Engineer: The target is plasmid stabilization protein ParE, from Alphaproteobacteria: MNVGGFRLSAPAEAELDRILDWSEEQFHAVGRMRYAALLVQAMQDLADDPQREGVGWVRPVKHPVGVYHAWHSRDHVPDPAERVHDPRHAVVFRIAEDGVADILGFVHDHMLRGRALRRIVRGNPFAPH

The starting antibody Fv, numbered sequentially along each chain, is: VH: QVQLQESGPGLVKPSETLSLTCTVSGFPVNSRPLHWVRQAPGKGLEWLGVISRSGNTKYNTPFTSRLTISVDTSKNQFSLKLSSVTAADTAVYYCARMGIGFLDHWGQGTLVTVSS VL: EIVLTQSPDFQSVTPKEKVTITCRASQSPDELLHWYQQKPDQSPKLLIKHKTDLNSGIPSRFSGSGSGTDFTLTINSLEAEDAATYYCQQSKLTPLTFGQGTKLEIK

Folding the sequences together gives this model.
Amino acid sequence: MNVGGFRLSAPAEAELDRILDWSEEQFHAVGRMRYAALLVQAMQDLADDPQREGVGWVRPVKHPVGVYHAWHSRDHVPDPAERVHDPRHAVVFRIAEDGVADILGFVHDHMLRGRALRRIVRGNPFAPH
Amino acid sequence: QVQLQESGPGLVKPSETLSLTCTVSGFPVNSRPLHWVRQAPGKGLEWLGVISRSGNTKYNTPFTSRLTISVDTSKNQFSLKLSSVTAADTAVYYCARMGIGFLDHWGQGTLVTVSS
Amino acid sequence: EIVLTQSPDFQSVTPKEKVTITCRASQSPDELLHWYQQKPDQSPKLLIKHKTDLNSGIPSRFSGSGSGTDFTLTINSLEAEDAATYYCQQSKLTPLTFGQGTKLEIK
Repeated sequence: MNVGGFRLSAPAEAELDRILDWSEEQFHAVGRMRYAALLVQAMQDLADDPQREGVGWVRPVKHPVGVYHAWHSRDHVPDPAERVHDPRHAVVFRIAEDGVADILGFVHDHMLRGRALRRIVRGNPFAPH
Repeated sequence: QVQLQESGPGLVKPSETLSLTCTVSGFPVNSRPLHWVRQAPGKGLEWLGVISRSGNTKYNTPFTSRLTISVDTSKNQFSLKLSSVTAADTAVYYCARMGIGFLDHWGQGTLVTVSS
Repeated sequence: EIVLTQSPDFQSVTPKEKVTITCRASQSPDELLHWYQQKPDQSPKLLIKHKTDLNSGIPSRFSGSGSGTDFTLTINSLEAEDAATYYCQQSKLTPLTFGQGTKLEIK
């Protein structure tokens, strides 16, 4: 899916759905809605400016990927009452040849980052081989 | 083939506005972040600012009050305006396209001299 | 802002020798440290991207290395055509910043 300068890979869409389903189970429909709004805002923010504060670049495989914790977009959600104050996920992405941000997946804060990042990138349809 | 080319007046009087246009070809002007960089004679490279794919701009701190970068998608161009120029603004001005953090294509550069 | 400091500012070198240029960052630019070559009256030309990745069409005598805040451009067996000014550049944070440049001349 490509909205406003980013595209979700099929694995990223599946992971997003799992994250949001879990959020609904824990925090009901309002929690799901708020977390979805935050994650969309984060993807839009990094797509607009891949050099923004909070973007880190790492090399879990041969090619660099960006990692952007959703916390850095928490105050960009317009309605303060709809903000998530303690988000737990980072967005994993790369910039495609056409300048669009390809969203490879999402990683929880406390997962083993190296292994999780490698799994997200390897086999991803948006990752170069 | 990807190309960028700067155009504009080579001589600008002090206190006036420096205005340059970068014409791009081989890619849509709104498909990549686009940058202006300058180089005073005999000096190093100085980043001026960027316009993002969505039209958002960021400017280097010394230029925030004087610099405007804009895009014209119908002409496949983006431009620079630098107001209230002085002799310190004499430089070769480059437009450049960003890859993944690096500036992968540069224009040929155009010298702008600020002189009475 | 990430300040990049190159060393040396100037070096006069003999052809076929190994040349090392350093770039020190005031804070880590992650993987986003790049090197450019600029010959007189020309635009900068990308040599090395992301610390170590040789740009297409660049001779293999050029290499990049480093980690944290310390980075190195190496020219193995210098050629006469390598006389130029070399810049490091970071793109982790805006403003994008360049080192002050290192000018290489042939003895």

Analyst: Every structure and every effect on binding here is a computed prediction rather than a measurement.

Engineer: The first candidate is light-chain L32M, in CDR-L1, where the leucine rests against target Trp57. Is predicted binding up, down or flat?

Analyst: Up, by a large margin, so this becomes the best design so far. Methionine lies against the same tryptophan. Elsewhere, heavy-chain Arg32 gains contact with target Gly99, while heavy-chain Met98 leaves target Gln51. The contacts alone don't explain so large a gain, but the flexible, unbranched methionine may fit the indole ring better than leucine does.

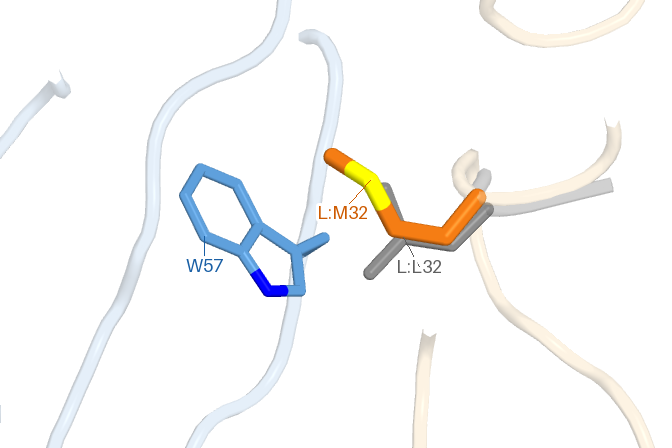
Light-chain L32M beside target Trp57, with the old side chain gray, the new one orange and target residues blue. These views use one predicted model apiece and draw its polar contacts as dashes; the description keeps to bonds found in a majority of the models.

Engineer: Heavy-chain Ile100, in CDR-H3, now touches target Ile95. Is there any binding penalty from I100Q?

Analyst: None; the prediction is a bonus, and the swap is carried forward. Glutamine keeps that contact, reaches target Trp57 and hydrogen bonds to the target backbone at Pro64 and Ile95. It may sit more comfortably between Trp57 and Ile95, though this candidate cannot separate fit from hydrogen bonding.

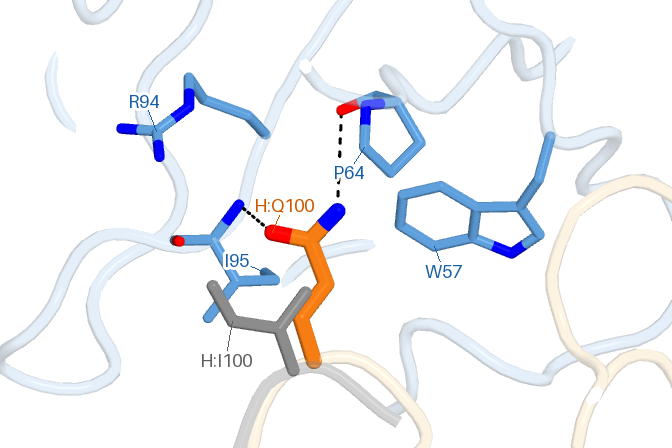
Heavy-chain I100Q with target Trp57, Pro64, Arg94 and Ile95.

Engineer: Light-chain M32D replaces the methionine on target Trp57 with aspartate. Does that leave affinity intact?

Analyst: No, predicted affinity drops, so methionine stays. Aspartate still meets the tryptophan, but neighboring light-chain Glu31 loses contact with target Val58. A short, charged side chain probably pays to shed water against an aromatic ring and gets little in return.

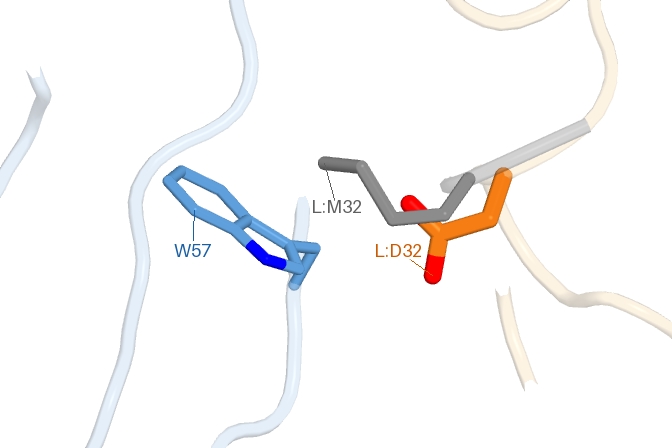
Light-chain M32D next to target Trp57.

Engineer: Heavy-chain Q100V removes the glutamine that touches target Trp57 and Ile95 and bonds to the target backbone. Would it bind more weakly than the best design so far, or more strongly?

Analyst: Probably neither; the predictions are roughly equal, and glutamine is retained. Valine touches both residues without those hydrogen bonds, while light-chain Lys92 gains one to the backbone of target Val55. The glutamine's bonds therefore look dispensable. Both glutamine and valine reach Trp57 here, so fit may matter more than polarity.

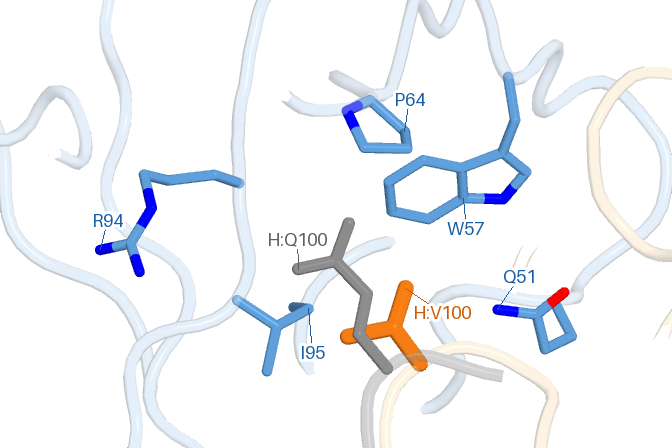
Heavy-chain Q100V among target Gln51, Trp57, Pro64 and Ile95.

Engineer: In CDR-H2, heavy-chain Arg53 hydrogen bonds to the backbone of target Gly5. Up, down or flat after R53L?

Analyst: Flat, as modelled, so arginine remains. Leucine only grazes target Ala47 and Asp48. Light-chain Lys92 gains a bond to the target Val55 backbone, and heavy-chain Gln100 slips off target Trp57. Either the lost contacts are worth little or the new bond offsets them.

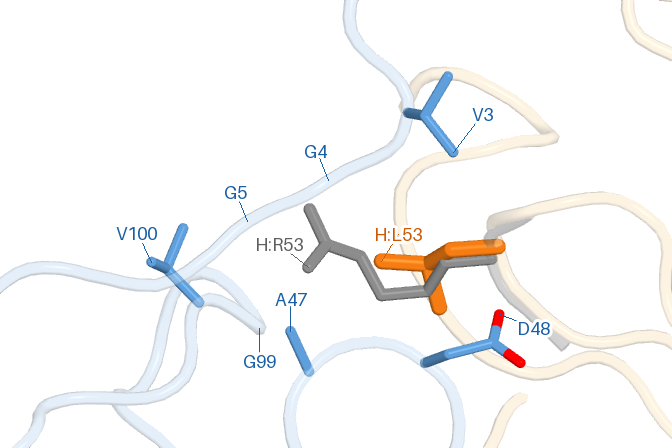
Heavy-chain R53L with target Gly5, Ala47, Asp48 and Gly99.

Engineer: Heavy-chain Pro33, in CDR-H1, makes only glancing contact with target Asp48. Does P33H carry a binding penalty?

Analyst: No, it brings a large predicted bonus and joins the best design so far. Histidine lies against target Asp48 and Pro50 and hydrogen bonds to the Ala47 backbone. Heavy-chain Arg32 adds packing and a backbone hydrogen bond with target Asp98, and heavy-chain Gln100 trades target Trp57 for Ala96. Heavy-chain Ser52 and Ser54 give up some contact with Asp48. The larger side chain likely fills space that proline leaves empty.

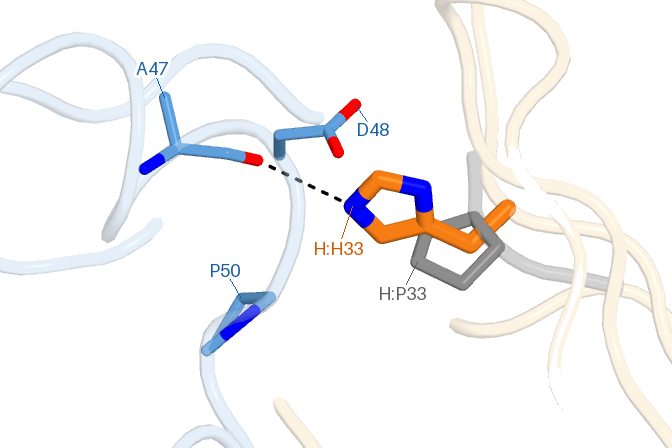
Heavy-chain P33H beside target Ala47, Asp48 and Pro50.

Engineer: Heavy-chain Arg53 now bonds to the backbone of target Gly99. Is affinity preserved with R53S?

Analyst: Yes, computed affinity is intact, though with no gain the swap is set aside. Serine merely brushes target Gly4. Since leucine and serine both stand in for arginine, its backbone bond seems to contribute little.

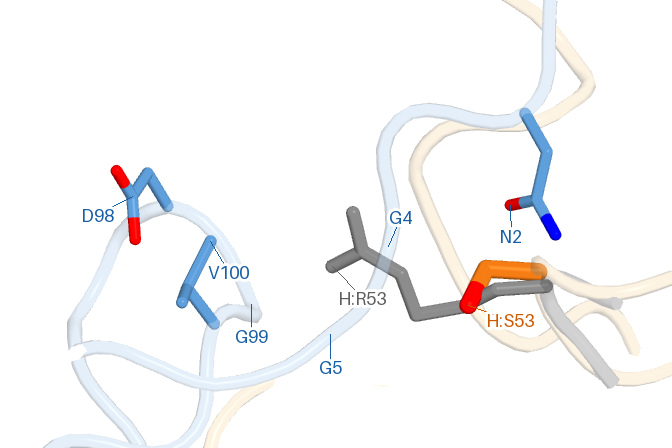
Heavy-chain R53S with target Gly4, Gly5, Asp98 and Gly99.

Engineer: Heavy-chain H33V puts valine where histidine meets target Ala47, Asp48 and Pro50. Would binding be weaker or stronger?

Analyst: Weaker, the prediction says, so histidine stays. Valine scarcely reaches Asp48 and loses both the Ala47 bond and the Pro50 contact. Other contacts rearrange, with light-chain Ser91 and Thr94 leaving target Gln51 as heavy-chain Met98 returns to it. Like proline, valine is probably too short to span the gap.

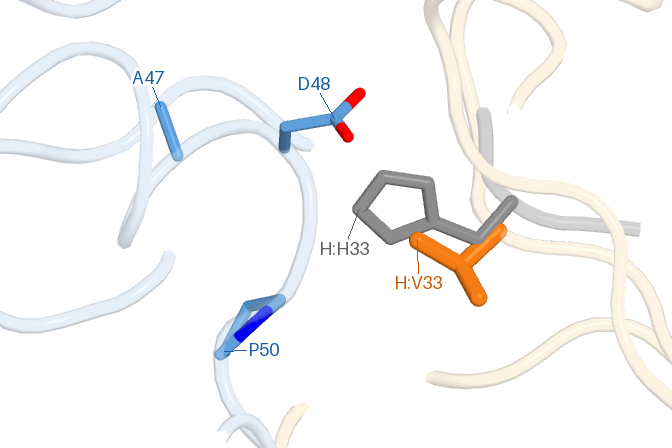
Heavy-chain H33V near target Ala47, Asp48 and Pro50.

Engineer: Heavy-chain Ser54, in CDR-H2, hydrogen bonds to target Asp48. Does S54K send binding up, down or nowhere?

Analyst: Predicted binding is flat, and serine is kept. Lysine leans on the aspartate without forming the salt bridge their charges might suggest. Heavy-chain Ser52 and Asn56 also bond to Asp48, which may make this one hydrogen bond expendable.

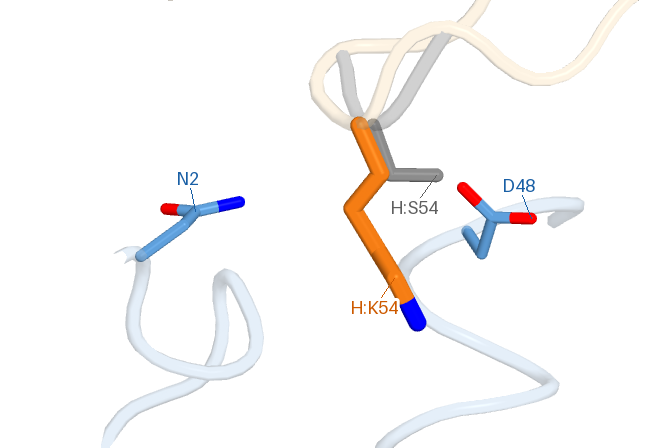
Heavy-chain S54K with target Asn2 and Asp48.

Engineer: In CDR-L3, light-chain Ser91 bonds through its backbone to target Gln51. Any binding penalty from S91T?

Analyst: None is predicted, and no bonus either, so serine remains. Threonine makes the same bond, although light-chain Thr94 loses touch with Gln51. A bond made by the main chain can plausibly tolerate an extra methyl group on the side chain.

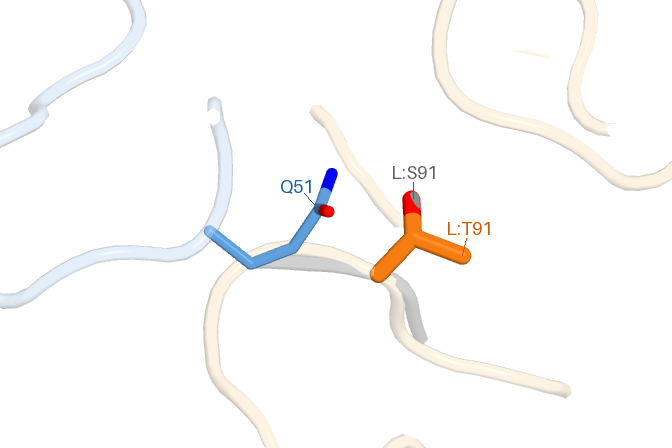
Light-chain S91T beside target Gln51.

Engineer: Light-chain Asp30, in CDR-L1, sits against target Trp57 and hydrogen bonds to its backbone. Does D30E leave affinity intact?

Analyst: Yes, expected affinity holds, and the design keeps aspartate. Glutamate preserves both interactions and also touches target Gly56. Light-chain Lys92 gains a bond to the target Val55 backbone, while heavy-chain Gln100 loses target Ala96. There appears to be room for either length of acidic side chain.

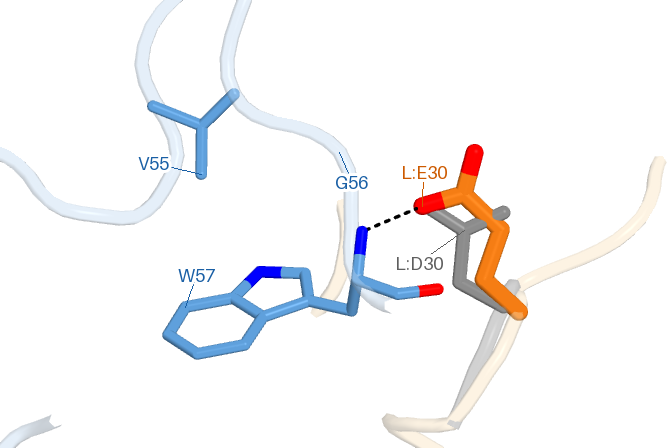
Light-chain D30E along target Val55, Gly56 and Trp57.

Engineer: Heavy-chain H33L replaces the histidine that bonds to target Ala47 and rests on Asp48 and Pro50. Weaker or stronger than the best design so far?

Analyst: Probably neither; predicted binding is about equal, and histidine keeps its place. Leucine lacks the Ala47 bond but does reach Pro50, and heavy-chain Ser52 and Ser54 recover their earlier contacts with Asp48. Histidine and leucine both touch Pro50, whereas proline and valine do not, which suggests that reach matters more than the hydrogen bond.

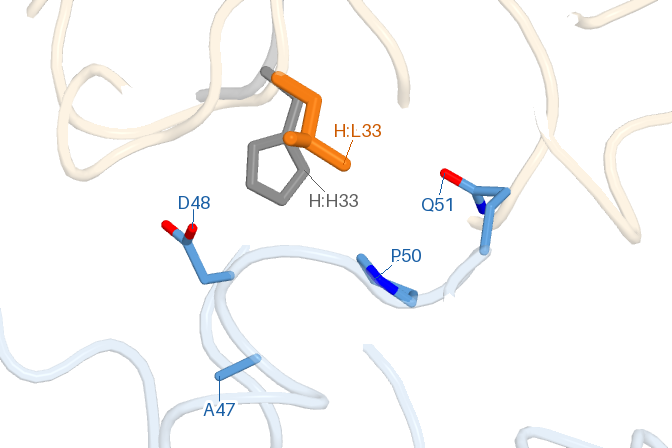
Heavy-chain H33L with target Ala47, Asp48, Pro50 and Gln51.

Engineer: Light-chain Asp53, in CDR-L2, forms a salt bridge with target Arg59. Is binding up, down or flat after D53E?

Analyst: Flat in the prediction, so the swap is not adopted. Glutamate forms the same bridge, presumably because the flexible arginine can meet a carboxylate at either distance. Both residues are acidic, so this doesn't show whether the charge is needed.

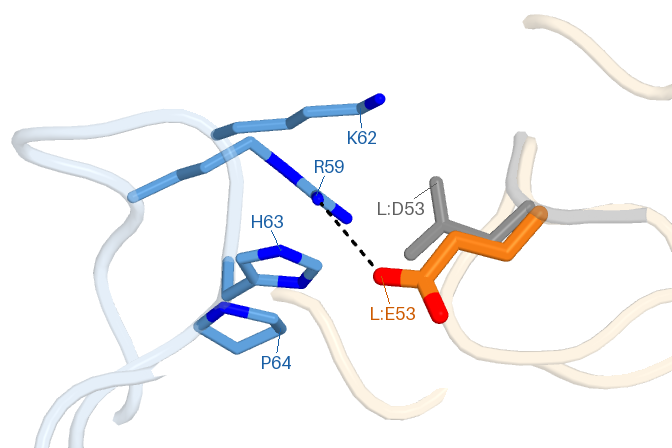
Light-chain D53E near target Arg59, Lys62, His63 and Pro64.

Engineer: Light-chain D30F puts phenylalanine in place of the aspartate that touches target Trp57 and bonds to its backbone. Is there a binding penalty?

Analyst: Yes, a large predicted penalty, and aspartate stays. The modelled placement is too uncertain for new contacts to be read. Phenylalanine's side chain cannot make the hydrogen bond that aspartate and glutamate share, and its ring may crowd the target strand, but both explanations are inferences.

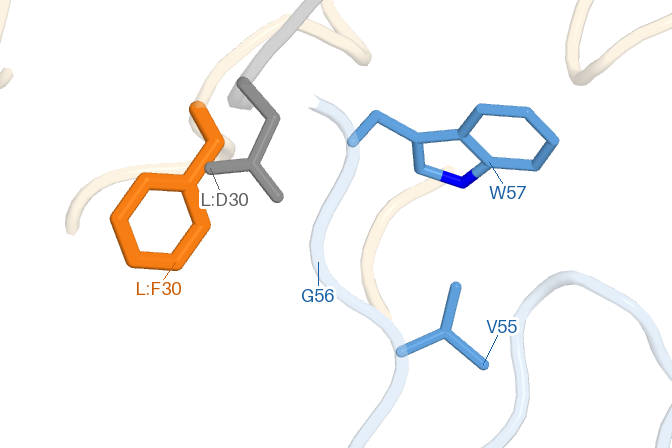
Light-chain D30F with target Val55, Gly56 and Trp57.

Engineer: Light-chain Glu31, in CDR-L1, lies along target Trp57, Val58, Arg59 and Pro64, with a salt bridge to the arginine. Does E31F leave affinity intact?

Analyst: No, predicted affinity falls sharply, so glutamate is retained. Phenylalanine still touches Trp57, Val58 and Arg59, but the salt bridge and the Pro64 contact are gone. Heavy-chain Arg32 also loses target Gly99, and light-chain Thr94 loses target Gln51. Aromatic packing apparently cannot replace the charge pairing.

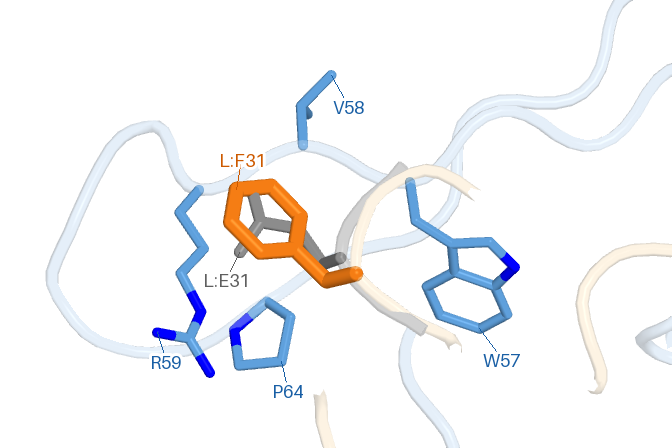
Light-chain E31F beside target Trp57, Val58, Arg59 and Pro64.

Engineer: Which candidate ranks highest overall?

Analyst: The one combining heavy-chain P33H/I100Q with light-chain L32M. Its predicted binding is far better than the starting design's, and its interface is modelled with confidence. Its sequence is: VH: QVQLQESGPGLVKPSETLSLTCTVSGFPVNSRHLHWVRQAPGKGLEWLGVISRSGNTKYNTPFTSRLTISVDTSKNQFSLKLSSVTAADTAVYYCARMGQGFLDHWGQGTLVTVSS VL: EIVLTQSPDFQSVTPKEKVTITCRASQSPDEMLHWYQQKPDQSPKLLIKHKTDLNSGIPSRFSGSGSGTDFTLTINSLEAEDAATYYCQQSKLTPLTFGQGTKLEIK

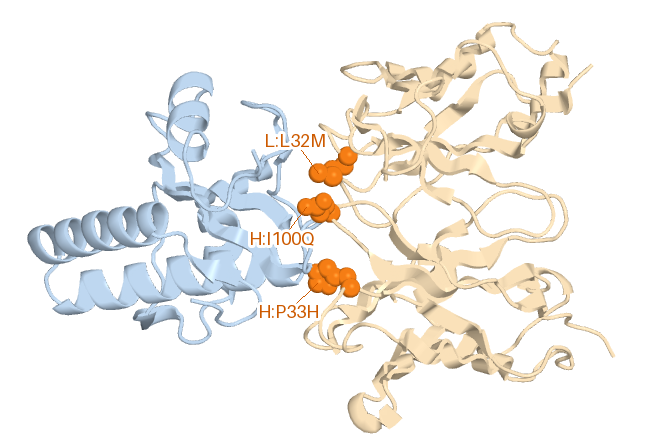
The whole final complex, with the target pale blue, the binder pale orange, and heavy-chain P33H/I100Q and light-chain L32M as orange spheres.

Engineer: So what does this target want from a binder?

Analyst: The predictions favor a CDR-L1 closely matched to the target stretch from Trp57 to Arg59. On the light chain, that means aspartate or glutamate at 30 to meet the Trp57 backbone, glutamate at 31 to pair with Arg59, and methionine at 32 against the tryptophan.

On the heavy chain, they favor histidine or leucine at 33, long enough to reach target Pro50, and glutamine or valine at 100, against target Ile95. Heavy-chain positions 53 and 54 tolerate quite different side chains, and light-chain positions 53 and 91 accept conservative swaps, all without predicted gain.

The choices they disfavor are phenylalanine at light-chain 30 or 31, aspartate or leucine at light-chain 32, isoleucine at heavy-chain 100, and a short residue such as proline or valine at heavy-chain 33.